# Mutating an antibody Fv against a Nudix hydrolase domain

The target is a Nudix hydrolase domain from Desulfoluna.

Target sequence (residues unprefixed): MIISLNIAKAVITDGQNILMLMKEYDNGHTLYTLPGGRQKAGETLEEAVVREVHEEVAATVNVLGLLGVYEHSHPARKDPEITQHHVEFAFLCELNEPYDPVMGHTPDPHQVSVEWVSRQSLQKLTLHPEELEGFLKAFKLPDPPVYLGHIS

Starting Fv (heavy chain H:, light chain L:, each numbered sequentially): VH: QVQLVESGPALVKPTQTLTLTCSFSGFSLDDDLLSISWIRQPPGKALEWLALIFSFDGKFYSSSLKTRLTISKDTSKSQVVLTMTNMDPVDTATYYCARKRSGGRTGGLGFDLWGRGTLVTVSS VL: QPVLTQPPSASGTPGQRVTISCSGSSSNIGRNGVSWYQQVPGTAPKLLIYGNKYRPSGVPDRFSGSKSATSASLAISGLQSEDEADYYCAARDSSSTITWVFGGGTKLTVL

In silico complex, binder last:
């Protein structure tokens, strides 16, 4: 069985650094990923990313626009007969105020820290998904914008 | 030194197209998440935001003027250009370019650097 | 008319505390950071406050900002004659497309 999930992710950057979550698993493996999570019923994707950033990294952001969409699938952790298909929407976000990295009150599972990661050094890290390296080194905001938000 | 300098015609006739150039030095659009905005001020009146362009190519326009405005950048020349069509005497104003840096490790959001402005008079 | 509403004028005497208000809506001040600008006549605006309450380097701590719901306030304590200027609030507006809006400005007179 396949379950599809909309995931809102935040690219929070000062141009040279990306704010990332570092996760550590029981086997000692670590990886870096973007802040974000599942869209809840009744939310727009923009609302979801703002909420998830606040929950995971205790920051308030403005959404500047959709950078891209990527998809991946994996077996569900608790039931390997279920495939979770993630459609991930990556938004460029800016911080509303000066920010020192800190864990939010509702961190992502396995989240150990929040870190500024050099955009030029992404190849030295284990990224999830690994395709983030190319994406984060080369993104641009579309013109005209492709995400129109809630319409009607 | 870090600065913005506006250039363009001081006098424009009604219906003509205005082209303004913002030349910047001491920083690069490629190295930081930032935007350059155009903001105008009619004599004795309030500031009015017109348009911006981000270092990552996003463009945004005033809702009331968007059909008359085009903003572009030339990173190799360290310039941002505003074009405004169908000029009218009510468009007489000082036109400023201003930089806004996005938040991050180093800080905050606001128009932290302004040019000195250039007066554009629209008359027949 | 400006989307953000400010009183057209304010006044105080040297040493006093003066506040300037900025009224907006849920689509601007309600969800976005507020910035404040000082404009001395004949000059370009200068950033005083960003992110509701933070001061850039070089701005005296007698300037302070705050925000509550859809309104913002600039306070100037220990008022000085050189504070005589126009003051503008600004915020991003997110109602449909991304724009920035300024208040109508407040002329501060130091008596």
């Amino acid at each position: 069985m396949i379950i599809s999930l909309n995931i809102a992710k935040a690219v929070i950057t000062d141009g040279q650094n990306i704010l990332m979550l570092m996760k550590e698993y029981d086997n000692g493996h670590t990886l870096y990923t973007l802040p974000g999570g599942r869209q809840k019923a009744g939310e727009t994707l923009e609302e979801a990313v703002v909420r998830e950033v606040h929950e995971e990294v205790a920051a308030t952001v403005n959404v500047l626009g959709l950078l891209g969409v990527y998809e991946h699938s994996h077996p569900a952790r608790k039931d390997p007969e279920i495939t979770q298909h993630h459609v991930e929407f990556a938004f460029l976000c800016e911080l509303n105020e000066p920010y020192d990295p800190v864990m939010g009150h509702t961190p992502d599972p396995h989240q150990v820290s929040v870190e500024w990661v050099s955009r030029q050094s992404l190849q030295k890290l284990t990224l999830h998904p690994e395709e983030l390296e190319g994406f984060l080194k080369a993104f641009k905001l579309p013109d005209p914008p492709v995400y129109l938000g809630h319409i009607s | 030194q870090v600065q913005l300098v506006e250039s363009g015609p001081a006098l424009v006739k009604p219906t003509q197209t205005l082209t303004l150039t913002c030349s910047f030095s001491g920083f690069s659009l490629d190295d930081d998440l930032l935007s350059i905005s155009w903001i105008r001020q009619p004599p004795g009146k309030a500031l009015e935001w017109l348009a911006l362009i981000f270092s990552f190519d996003g463009k945004f326009y005033s809702s009331s003027l968007k059909t008359r405005l085009t903003i572009s950048k030339d990173t190799s020349k360290s310039q941002v250009v505003l074009t405004m069509t169908n000029m009218d005497p009510v468009d007489t104003a000082t036109y400023y370019c201003a930089r806004k840096r996005s938040g991050g490790r180093t800080g905050g959001l606001g128009f932290d650097l302004w040019g000195r402005g250039t007066l554009v008079t629209v008359s027949s | 008319q400006p989307v953000l509403t400010q009183p057209p004028s304010a006044s105080g005497t040297p040493g006093q505390r003066v506040t300037i208000s900025c009224s907006g809506s849920s689509s601007n001040i309600g969800r976005n950071g507020v910035s404040w600008y000082q404009q001395v006549p004949g000059t370009a605006p200068k950033l005083l406050i960003y992110g509701n309450k933070y001061r850039p380097s070089g701005v005296p701590d007698r300037f302070s900002g705050s925000k509550s719901a859809t309104s913002a306030s600039l306070a100037i304590s220990g008022l000085q004659s050189e504070d005589e200027a126009d003051y503008y609030c600004a915020a991003r507006d997110s109602s449909s497309t991304i724009t920035w809006v300024f208040g109508g400005g407040t002329k501060l007179t130091v008596l």

All structures and outcomes here are computed predictions, with no laboratory measurement behind them.

## H:Gly58→Ala, H:Arg101→Asn and H:Leu109→Phe

The starting design is the initial reference. In it, H:Gly58 grazes Leu141, H:Arg101 has no stable target contact, and H:Leu109 in CDR-H3 rests against Asn96.

The triple variant shows a loss of predicted affinity and is set aside. It cannot be placed reliably on the target, and no single mutation can be blamed.

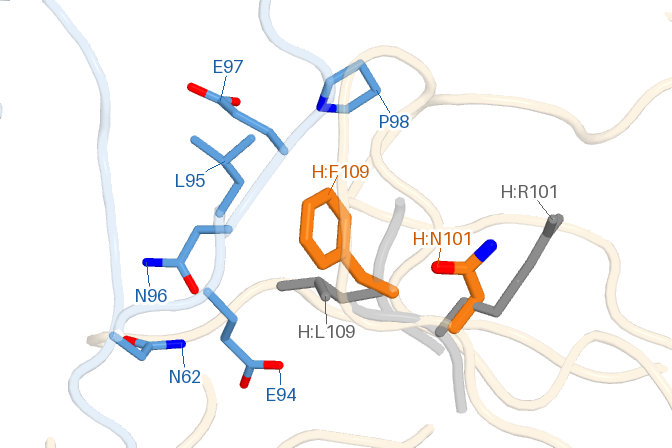
H:Leu109→Phe and H:Arg101→Asn, with old side chains gray, new ones orange, and target residues including Glu94, Leu95 and Asn96 blue. Here and below, any dashes link polar atoms that lie close in one sampled model; a bond that most other predictions lack is treated as absent in the text.

## H:Leu109→Tyr

This candidate changes only the leucine lying against Asn96.

The prediction is that binding goes down, so leucine stays. No dependable complex emerges, though a rigid aromatic ring may be too bulky for this site.

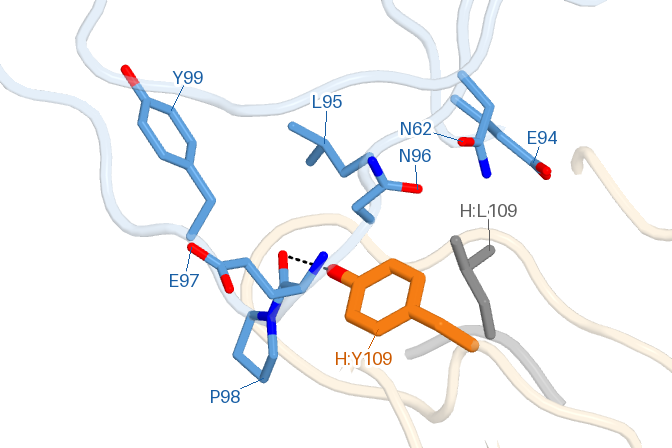
H:Leu109→Tyr beside target Leu95, Asn96 and Glu97.

## H:Phe56→Tyr

H:Phe56, in CDR-H2, makes a hydrophobic contact with Leu92. Tyrosine adds a hydroxyl to the ring's tip.

Predicted binding worsens, and the reference stands. The binding geometry is uncertain, but burying a hydroxyl against a nonpolar surface would plausibly cost hydration with nothing in return.

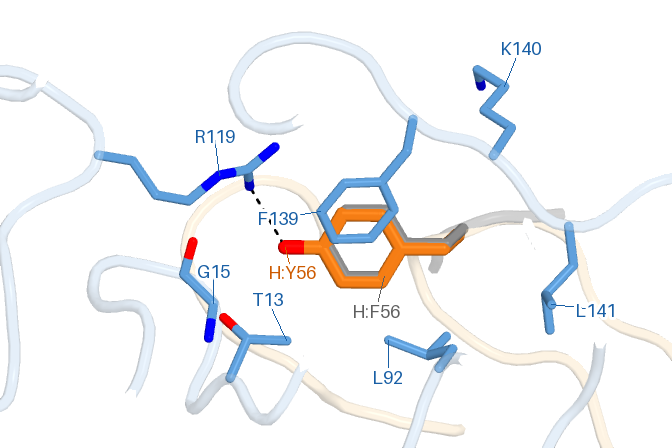
H:Phe56→Tyr among target Thr13, Leu92 and Phe139.

## H:Leu33→Phe

H:Leu33, in CDR-H1, lies against Thr13 and Asp14 and shares a backbone hydrogen bond with Asp14.

This variant brings a large gain in predicted affinity and becomes the reference. Phenylalanine still touches both residues and also reaches Leu64 and Leu92, although the backbone bond is not seen in this model. H:Phe56 gains contact with Thr13. The larger ring probably fills space over the two target leucines, joining separate contacts into one hydrophobic patch.

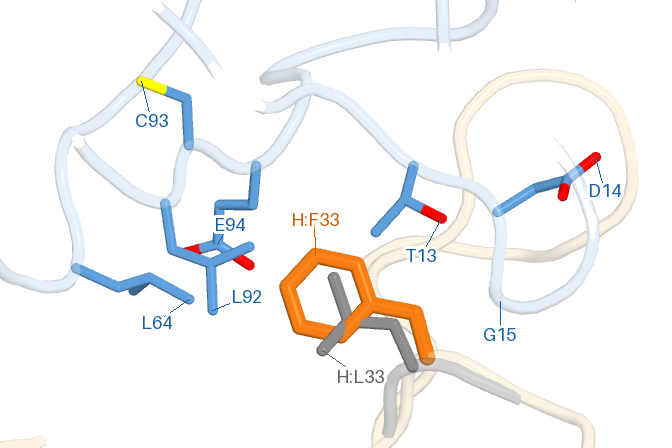
H:Leu33→Phe with target Thr13, Asp14, Leu64 and Leu92.

## H:Phe60→Leu

H:Phe60, in CDR-H2, makes only glancing contact with Leu64.

The computed call is that binding is sharply down, and phenylalanine is retained. The candidate has no trustworthy placement, and so slight a contact does not explain the loss. The ring may instead brace neighbouring binder residues.

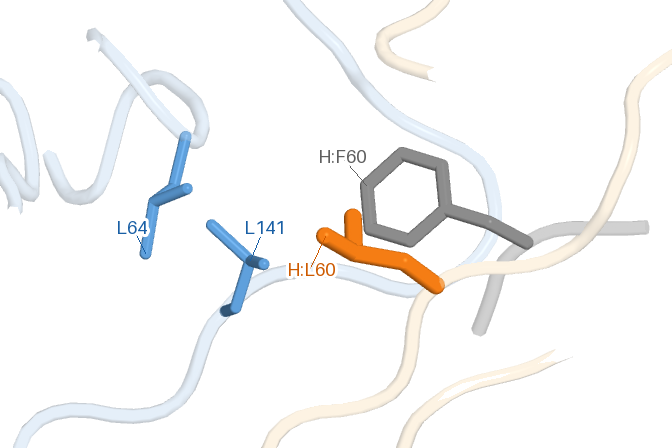
H:Phe60→Leu near target Leu64 and Leu141.

## L:Asn32→Ser

In the reference, L:Asn32 of CDR-L1 forms a hydrogen bond with Asn62.

Modelled binding improves, and this candidate becomes the reference, carrying H:Phe33 with it. Serine only brushes Asn62 and Asn96, but the backbone of L:Arg31 now bonds to both, and L:Trp100 meets Leu64. The hydrogen bond from L:Tyr54 to Glu97 is lost. A smaller side chain seems to let the loop settle so that its main chain does the bonding.

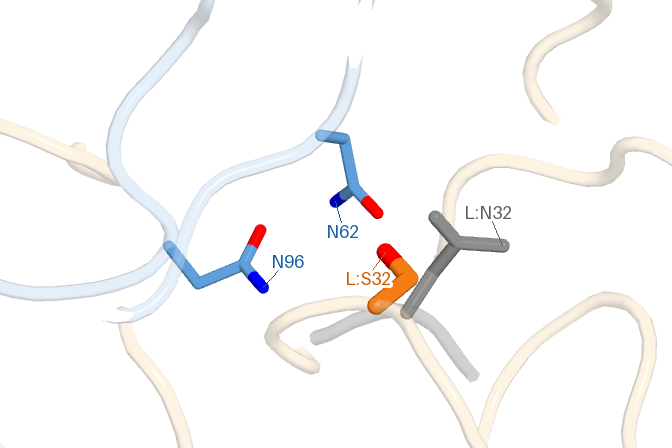
L:Asn32→Ser with target Asn62 and Asn96.

## L:Arg31→Thr

L:Arg31 engages Asn62 and Asn96 through its backbone. Threonine is shorter and uncharged.

Predicted affinity is at parity, leaving the reference unchanged. Both hydrogen bonds persist, which suggests that arginine's length and charge contribute little.

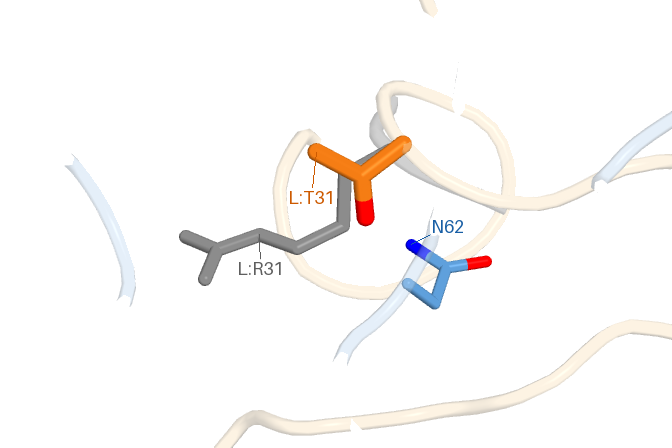
L:Arg31→Thr beside target Asn62.

## L:Gly33→Ser

L:Gly33, further along CDR-L1, lightly touches Asn96.

The prediction for binding is flat, and the candidate is not adopted. Serine sits against Asn96 and hydrogen-bonds to its backbone, while L:Arg31 loses its own bond to that residue. One interaction apparently replaces another.

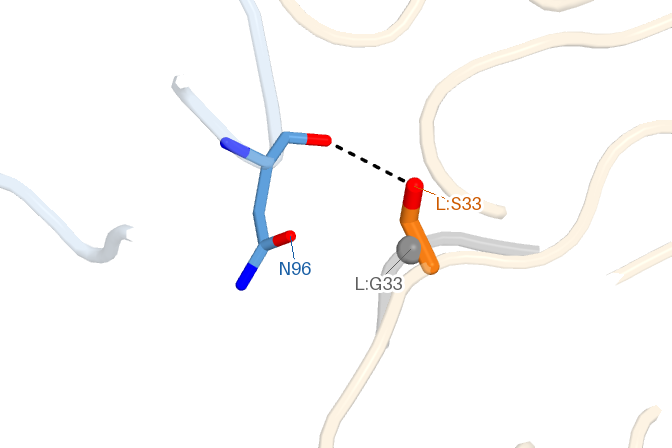
L:Gly33→Ser beside target Asn96.

## H:Asp31→Thr, H:Thr106→Arg and L:Arg31→Thr

The backbone of H:Asp31, in CDR-H1, bonds to Gln16, and that of L:Arg31 to Asn62 and Asn96. H:Thr106, in CDR-H3, has no lasting target contact.

Computed binding holds, so the reference stays. H:Thr31 merely skims Gly15 and Gln16, H:Arg106 finds no steady partner, and L:Thr31 keeps both bonds. Elsewhere, H:Asp32 bonds to Gln16 and H:Leu109 reaches Leu95, perhaps offsetting the lost bond.

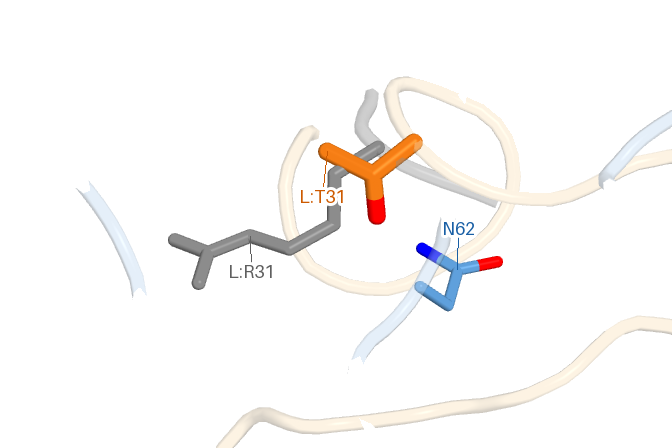
L:Arg31→Thr, one of this candidate's mutations, near target Asn62.

## H:Asp31→Thr

Here the aspartate whose backbone bonds to Gln16 is replaced on its own.

The variant is level with the reference in predicted affinity and is not kept. Threonine again makes only faint contact with Gly15 and Gln16, implying that the original bond is worth little.

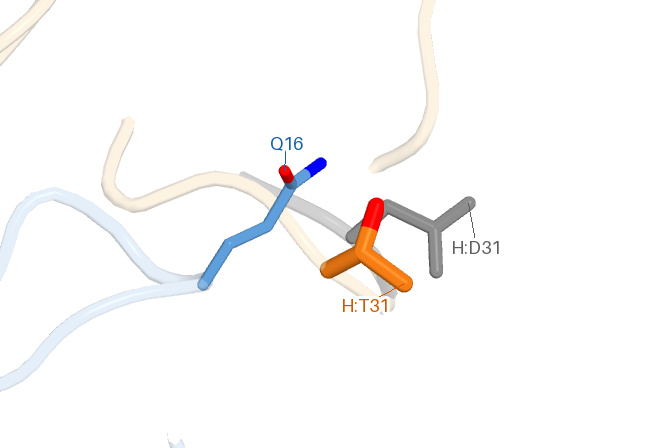
H:Asp31→Thr beside target Gln16.

## L:Arg31→Trp

This mutation puts an indole ring on the residue whose backbone bonds to Asn62 and Asn96.

The call is a steep drop in expected binding, and the candidate is discarded. Tryptophan leans on Asn62 and keeps the bond to Asn96, but the bond to Asn62 disappears. Since flexible arginine and compact threonine are both tolerated, the broad ring probably displaces the backbone.

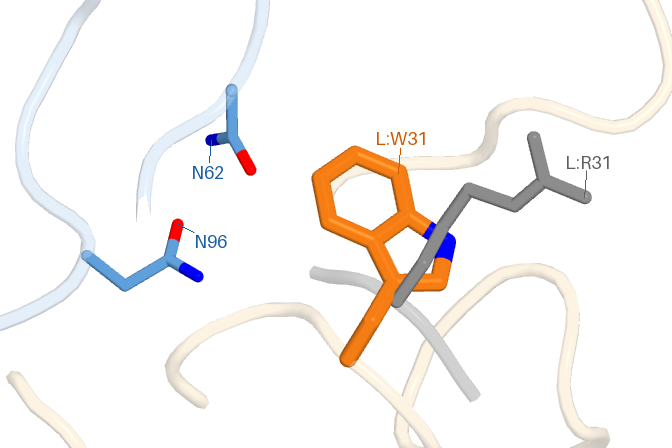
L:Arg31→Trp with target Asn62 and Asn96.

## H:Gly108→Pro, L:Arg31→Thr and L:Gly33→Ser

H:Gly108, in CDR-H3, shares a backbone hydrogen bond with Leu95. The L:Arg31 backbone bonds to Asn62 and Asn96, and L:Gly33 grazes Asn96.

Predicted binding improves, and all three mutations enter the reference. Proline makes no stable target contact, L:Thr31 bonds to Asn62, and L:Ser33 rests on Asn96 and bonds to its backbone. H:Phe33 now reaches Glu94, and L:Tyr54 regains its bond to Glu97.

Each light-chain mutation is neutral alone. Proline may help by stiffening CDR-H3, but it is not tested separately, so the gain belongs to the combination.

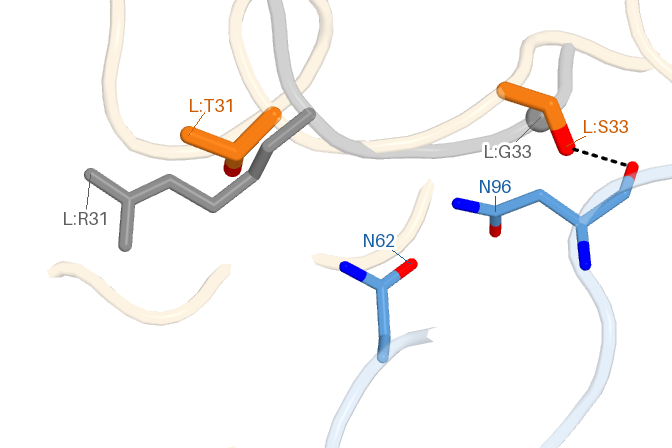
L:Arg31→Thr and L:Gly33→Ser with target Asn62 and Asn96.

## H:Phe60→His, H:Gly103→Ile and L:Tyr54→Asp

H:Phe60 brushes Leu64, and H:Gly103 in CDR-H3 skims Thr13, Asp14 and Leu95. L:Tyr54, in CDR-L2, bonds to Glu97 and lies against Pro98.

This variant suffers a large loss of predicted affinity and is dropped. With no reliable complex, the causes are conjectural and cannot be separated: aspartate may repel Glu97, isoleucine may crowd the interface, and histidine alters a position already sensitive to leucine.

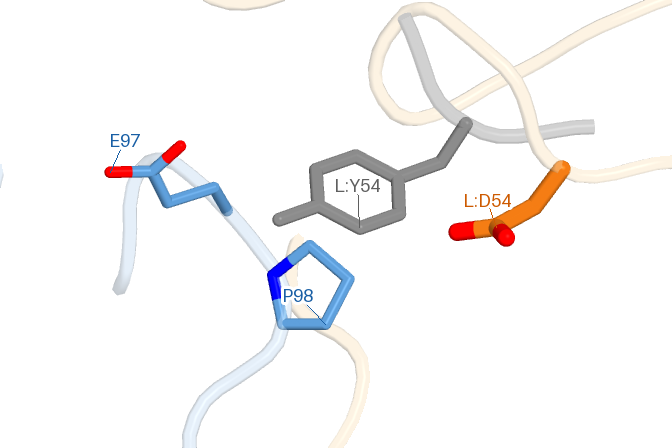
L:Tyr54→Asp beside target Glu97 and Pro98.

## L:Ser32→Asn

L:Ser32 lightly touches Asn62 and Asn96. This candidate restores the starting residue between its new neighbours.

Binding is predicted to be far down, so serine stays. Asparagine only grazes Asn62, without recovering its hydrogen bond. L:Thr31 loses its bond to Asn62, L:Ser33 its packing against Asn96, and H:Arg105 its salt bridge with Asp14, while H:Lys73 comes near the like-charged Lys140. The larger side chain appears to shift the whole Fv, consistent with the earlier benefit of shrinking it.

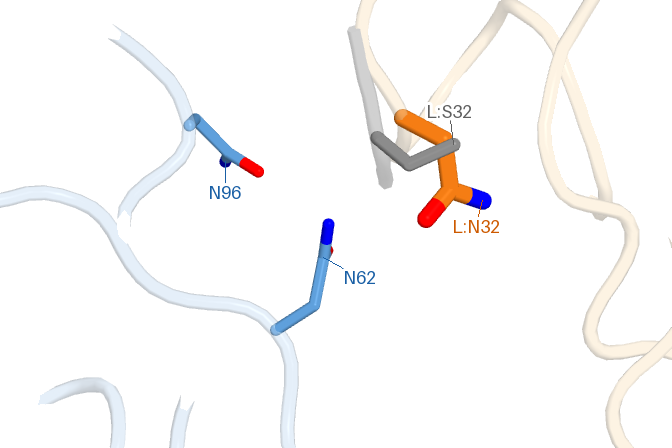
L:Ser32→Asn with target Asn62 and Asn96.

## The resulting design

The best design carries H:Leu33→Phe, H:Gly108→Pro, L:Arg31→Thr, L:Asn32→Ser and L:Gly33→Ser. Its interface is confidently modelled, and its predicted binding is far better than that of the starting Fv.

Final sequence: VH: QVQLVESGPALVKPTQTLTLTCSFSGFSLDDDFLSISWIRQPPGKALEWLALIFSFDGKFYSSSLKTRLTISKDTSKSQVVLTMTNMDPVDTATYYCARKRSGGRTGPLGFDLWGRGTLVTVSS VL: QPVLTQPPSASGTPGQRVTISCSGSSSNIGTSSVSWYQQVPGTAPKLLIYGNKYRPSGVPDRFSGSKSATSASLAISGLQSEDEADYYCAARDSSSTITWVFGGGTKLTVL

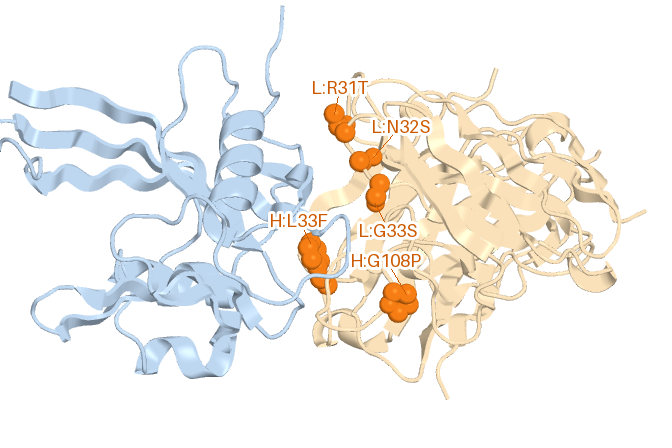
The whole final complex, with the target pale blue, the binder pale orange, and side chains that differ from the start as orange spheres.

## What this target wants from a binder

The predictions favor hydrophobic cover over Thr13, Leu64 and Leu92. H:Phe33 spans this patch, joined by H:Phe54, H:Phe56, L:Ile98 and L:Trp100, with phenylalanine also preferred at H:60. Along the target's Leu95–Pro98 stretch, H:Leu109, L:Tyr50 and L:Tyr54 supply the packing.

Near Asn62 and Asn96, the models favor a compact CDR-L1, with serine at L:32 and the backbone of L:31 free to bond to Asn62. They also pair H:Lys100 with Glu94, H:Arg105 with Asp14 and H:Lys59 with Asp143, though no mutation tests these salt bridges directly.

The predictions disfavor tyrosine at H:56 or H:109, leucine at H:60, tryptophan at L:31 and asparagine at L:32. Added bulk is expected to pay where it reaches uncovered hydrophobic surface, and to cost where it keeps a loop's backbone from its polar partners.